The binder covers a patch of bacterial ribosome hibernation promoting factor where a β-sheet meets an α-helix. The sheet displays hydrophobic side chains among charged ones, and the helix is rich in lysine and arginine.

Target sequence: MLVKISARHGQLSPELQQFIREKAEKLVHYFERLTAVEVTVDLKGDTKQVEFLVSAEHKHDFVARESAGDVRAAVDLIMDKLEKQLTRYKEKIQDHRRTPPMGGLP

Starting binder sequence: LEEEARRLMEEGRRLAAEVRRMLARSGPESDPEKREDIHMYLNMIGEAMYLIERTDDEARLRRFMRMLRDFMEELREIVAQ

Structure prediction before any mutation:
Amino acid sequence: MLVKISARHGQLSPELQQFIREKAEKLVHYFERLTAVEVTVDLKGDTKQVEFLVSAEHKHDFVARESAGDVRAAVDLIMDKLEKQLTRYKEKIQDHRRTPPMGGLP
Amino acid sequence: LEEEARRLMEEGRRLAAEVRRMLARSGPESDPEKREDIHMYLNMIGEAMYLIERTDDEARLRRFMRMLRDFMEELREIVAQ
Repeated sequence: MLVKISARHGQLSPELQQFIREKAEKLVHYFERLTAVEVTVDLKGDTKQVEFLVSAEHKHDFVARESAGDVRAAVDLIMDKLEKQLTRYKEKIQDHRRTPPMGGLP
Repeated sequence: LEEEARRLMEEGRRLAAEVRRMLARSGPESDPEKREDIHMYLNMIGEAMYLIERTDDEARLRRFMRMLRDFMEELREIVAQ
């Protein structure tokens, strides 16, 4: 899984980039078929905006964005959103692929 | 492409408004897992439209439009259950 981190209107410290990378890499625990995560951080103003664009196999994408006074806080909120999105998607494709046709249909 | 994006976002806004009205008419205790999934897809639809409005790059615009179409299709399927 490839992780790309970009910043607007400022620079991210090496420690903050490592924090973001480590969080992004944990997303494979919820759904293993992820191919890339693109993280954009906008440092303009008092409210920092963070965006995760998550790519899965077969061109399935996920998106989460948050704004907070601190980049780490925004990332943590995004991780909560993506966990739900990835978990729900994994459940959906497993049910469709594993669930036999329902009995009672002619 | 830009006309297609505008039309798609209009369709997304109409779908979101219709689904929100359906949520308001149904009781909060009816199928709470389905209602949670509906809210999740409504949020993702909003995020996709936000990205469409902010991008000048054609490749990214095509990607975000695909995301919006996929989210809308999923929402329609959930609502139809």

The binder is an 81-residue miniprotein that meets this surface with its second and third helices. All structures and effects on binding described here are computed, not measured. Each candidate is made from the best design so far and compared with it.

## Candidate 1: E77→Q

Binder E77, in the third helix, forms a salt bridge with target K92. Replacing it with glutamine leaves predicted affinity about the same, and the mutation is not kept. Q77 only grazes the lysine, suggesting that this bridge contributes little.

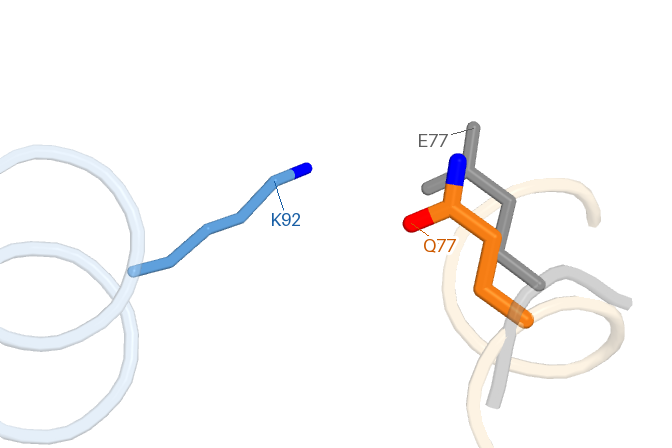
E77→Q beside target K92, with the old side chain in gray, the new one in orange and the target in blue. These views use one predicted model apiece and draw its polar contacts as dashes; the text counts only contacts that most of the models share.

## Candidate 2: N43→D

Binder N43, in the second helix, has no consistent contact with the target. Aspartate is expected to enhance affinity and is carried forward. D43 forms a salt bridge with target K81, probably a good match for this basic helix, although binder E36 loses its bridge to target R88.

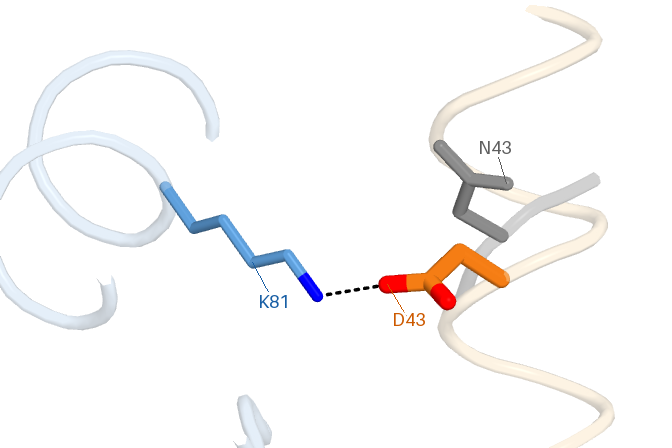
N43→D beside target K81.

## Candidate 3: L51→W and R63→K

Binder L51, in the second helix, rests against target E51. Binder R63, in the third, bridges to target E38 and D61, hydrogen-bonds to S55 and lies against L53. The calculation strongly disfavors the pair. W51 adds contact with target R65, but K63 retains only target L53. Lysine probably cannot reproduce arginine's polar network, though the bulky tryptophan may share responsibility.

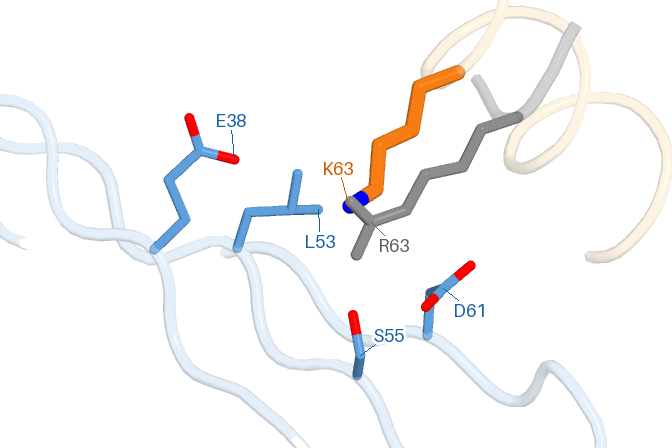
R63→K with target E38, L53, S55 and D61.

## Candidate 4: M67→I

Binder M67, in the third helix, lies across target L53, D61 and V63. Isoleucine is expected to reduce affinity sharply. I67 touches only target D61, and binder R60 and R66 lose contacts with target E38 and K59, respectively. The shorter, branched side chain apparently cannot span the sheet's hydrophobic patch.

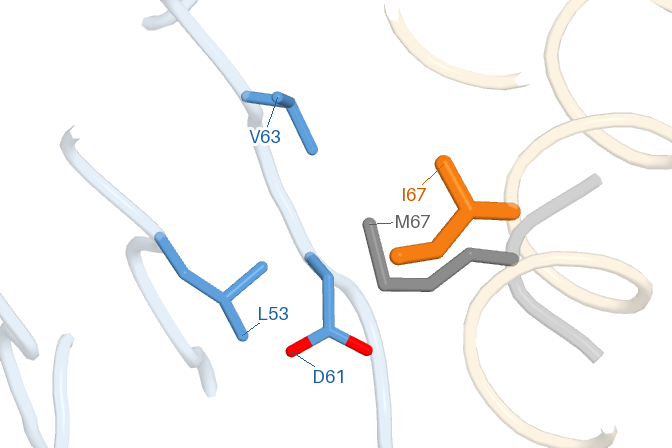
M67→I with target L53, D61 and V63.

## Candidate 5: R63→Y and F64→S

Binder R63 and F64 both touch target L53, and the arginine also engages target E38, S55 and D61. This candidate is heavily disfavored. Y63 stays against target L53 and hydrogen-bonds to S55 and D61, while S64 has no stable partner. The missing salt bridges, the lost phenyl ring or both could be responsible.

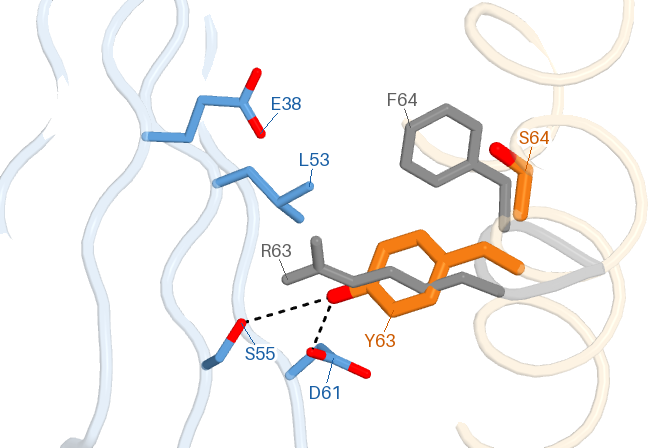
R63→Y and F64→S with target E38, L53, S55 and D61.

## Candidate 6: D37→S and F64→W

Binder D37, in the second helix, pairs with target R88, and binder F64 touches target L53. Together, the mutations are expected to reduce affinity. W64 preserves the leucine contact, but S37 offers the arginine only a hydrogen bond, and binder E33 loses its bridge there too. Poorer charge pairing is a plausible cause, though neither mutation is tested alone.

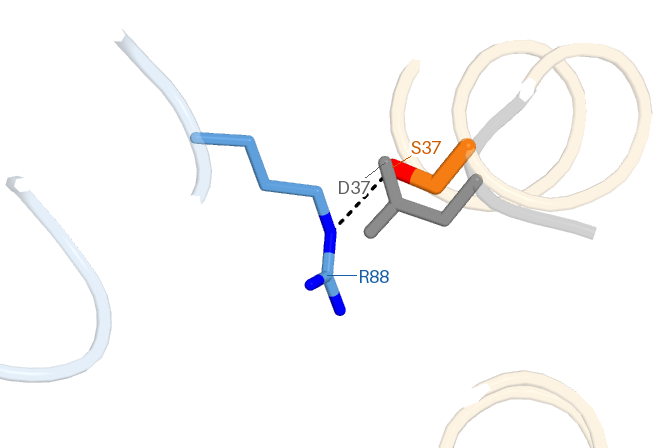
D37→S beside target R88.

## Candidate 7: E47→Q, M67→R and E74→D

Binder E47, in the second helix, touches target V63 and pairs with R65. In the third, binder M67 covers target L53, D61 and V63, and binder E74 pairs with target K92. The calculation strongly disfavors the combination. No reliable binding geometry emerges, so contacts cannot explain the result, although placing a charge on the hydrophobic patch may be costly.

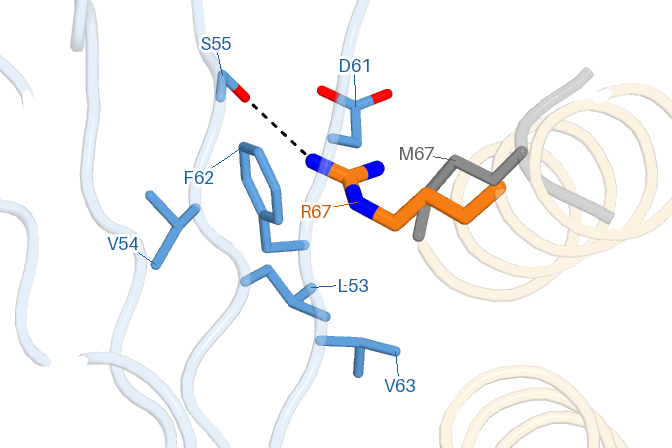
M67→R with target L53, S55, D61 and V63.

## Candidate 8: E33→R, F71→Y and E74→D

Binder E33, in the second helix, pairs with target R88 but sits near the like-charged target E91. Binder F71, in the third, touches target D61 and V63, and binder E74 bridges to target K92. The calculation favors this set, and all three mutations are kept. R33 pairs with target E91, though now near a like charge in R88. Y71 hydrogen-bonds to the backbone of target D61 while still touching V63, and D74 preserves the lysine bridge. The new polar contacts may explain the gain, but no single mutation can be credited.

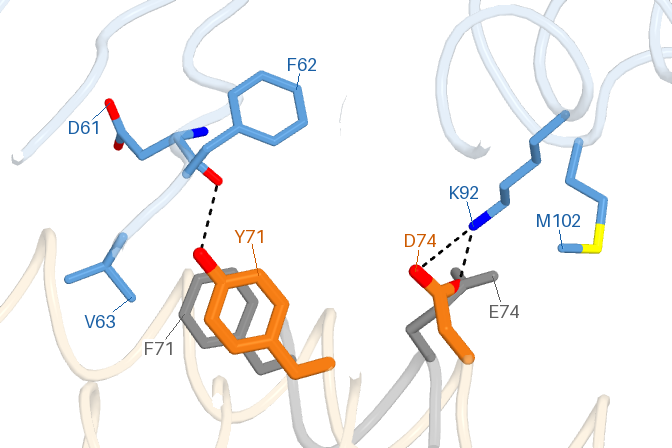
F71→Y and E74→D with target D61, V63 and K92.

## Candidate 9: M40→R and Y50→E

In the second helix, binder M40 nestles against target K84, Q85 and R88, and binder Y50 leans on target R65. A large reduction in affinity is expected. The binder shifts, R40 touches only target K84, and E50 finds no lasting partner. Repulsion between R40 and the basic helix may contribute, as may the loss of the tyrosine ring.

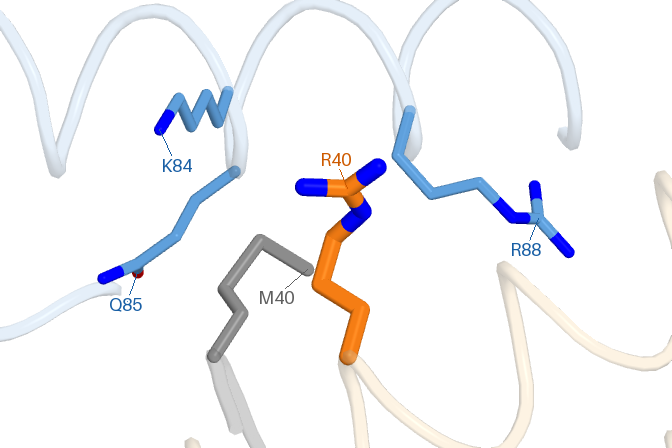
M40→R with target K84, Q85 and R88.

## Candidate 10: E47→V and D70→Q

Binder E47 touches target V63 and bridges to R65, but lies close to the acidic target E51. Binder D70, in the third helix, makes no persistent contact. These mutations are expected to enhance affinity, and both are carried forward. V47 sits against target V63 and R65, and Q70 reaches target H60. Binder Y50 gains a hydrogen bond to target R65, and binder E77 regains its bridge to target K92. Relieved repulsion and added contacts may together outweigh the lost salt bridge.

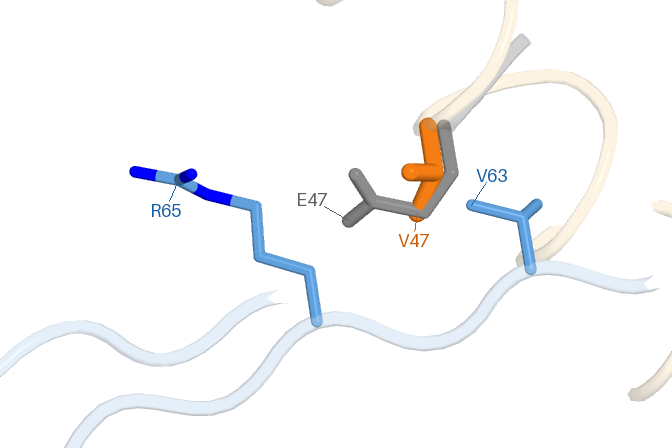
E47→V with target V63 and R65.

## Candidate 11: V47→W and R66→Q

Binder V47 contacts target V63 and R65, while binder R66, in the third helix, rests on target loop residue K59. The pair is disfavored by the calculation. W47 keeps valine's partners, and Q66 scarcely reaches the loop. Either excess bulk or the diminished loop contact could account for this.

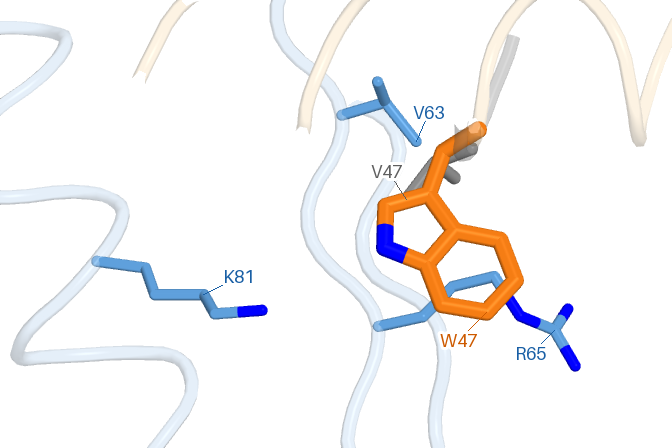
V47→W with target V63, R65 and K81.

## Candidate 12: M40→K

Binder M40, seated against target K84, Q85 and R88, is now mutated alone. Lysine is expected to reduce affinity greatly. K40 retains only target K84, and binder R33 loses its bridge to target E91. As with arginine, a positive charge seems ill suited to a site where methionine can lie along the aliphatic stems of basic side chains.

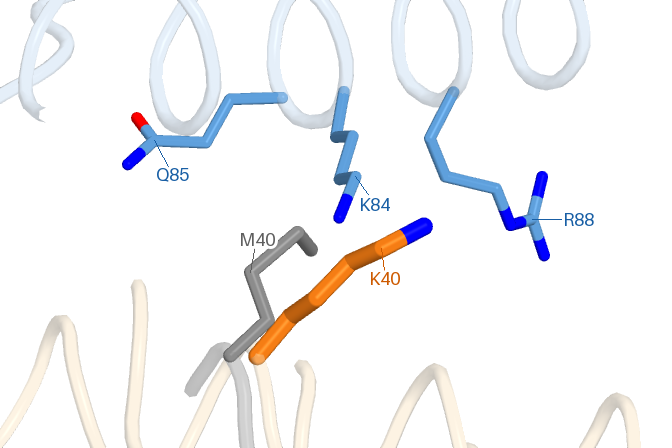
M40→K with target K84, Q85 and R88.

## Candidate 13: Y50→I

Binder Y50 lies against target R65 and hydrogen-bonds to it. The calculation is essentially indifferent to isoleucine, so tyrosine stays. I50 hardly meets the arginine, implying that this contact is dispensable.

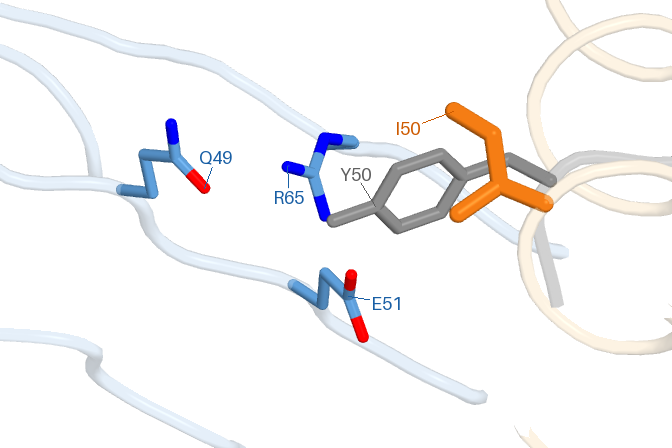
Y50→I with target Q49, E51 and R65.

## Candidate 14: D37→G, D43→F and F64→Y

Binder D37 and D43 pair with target R88 and K81, respectively, and binder F64 touches target L53. The combination is strongly disfavored. The binder moves, none of the new residues holds a stable contact, and binder E36 separates from target K84. Removing acids opposite the basic helix probably hurts, and glycine may destabilize the binder's helix, but the individual effects are unresolved.

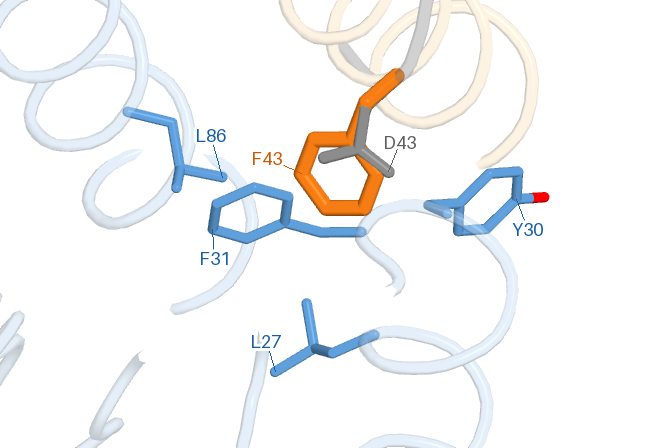
D43→F, with the old binder superimposed on the new pose and target L27, Y30, F31 and L86 drawn.

## Candidate 15: M44→Q

Binder M44, in the second helix, touches target Q85. Little change in affinity is expected with glutamine, and methionine is retained. Q44 maintains the contact and adds a hydrogen bond, whose benefit may be offset by the cost of removing water from the amide.

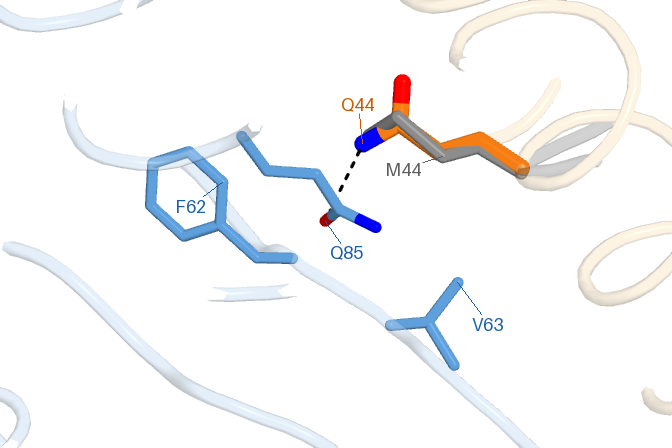
M44→Q with target F62, V63 and Q85.

## Candidate 16: R54→T

Binder R54, in the second helix, lies near the like-charged target R8. Threonine is neither favored nor disfavored and is not adopted. T54 makes no regular target contact, and the repulsion it removes is presumably weak.

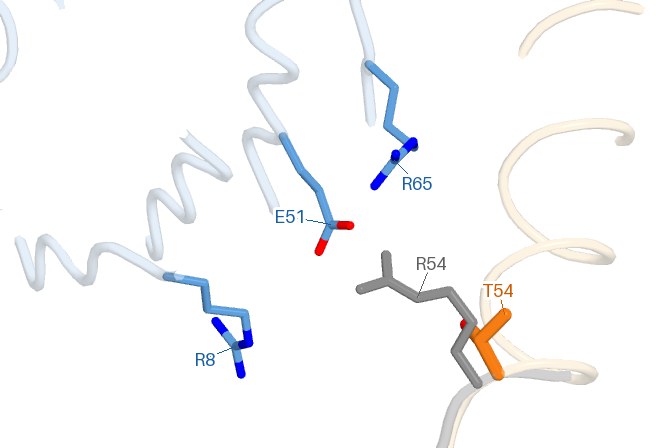
R54→T with target R8, E51 and R65.

## The resulting design

The best design overall combines E33→R, N43→D, E47→V, D70→Q, F71→Y and E74→D, and the calculation strongly favors it over the start.

Final binder sequence: LEEEARRLMEEGRRLAAEVRRMLARSGPESDPRKREDIHMYLDMIGVAMYLIERTDDEARLRRFMRMLRQYMEDLREIVAQ

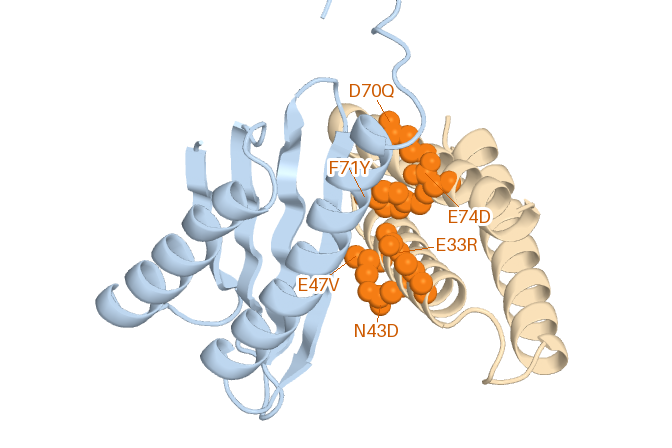
The final complex, with the target in pale blue, the binder in pale orange and side chains that differ from the start as orange spheres.

The predictions favor a binder with flexible nonpolar side chains surrounded by complementary charges. The clearest evidence supports binder M67 across target L53 and V63, binder M40 against the target helix, and an acid at binder position 43 facing target K81.

Combined mutations give less direct support to binder R63 beside target S55 and D61, binder F64 on target L53, and binder D37 opposite target R88. The favored combinations also place valine at binder position 47, glutamine at 70, tyrosine at 71 and arginine at 33, while keeping an acid at 74. Binder positions 44, 50, 54 and 77 tolerate the substitutions tried. The calculations argue against a positive charge at binder position 40, a short branched residue at 67, and combinations that replace R63 or remove D37.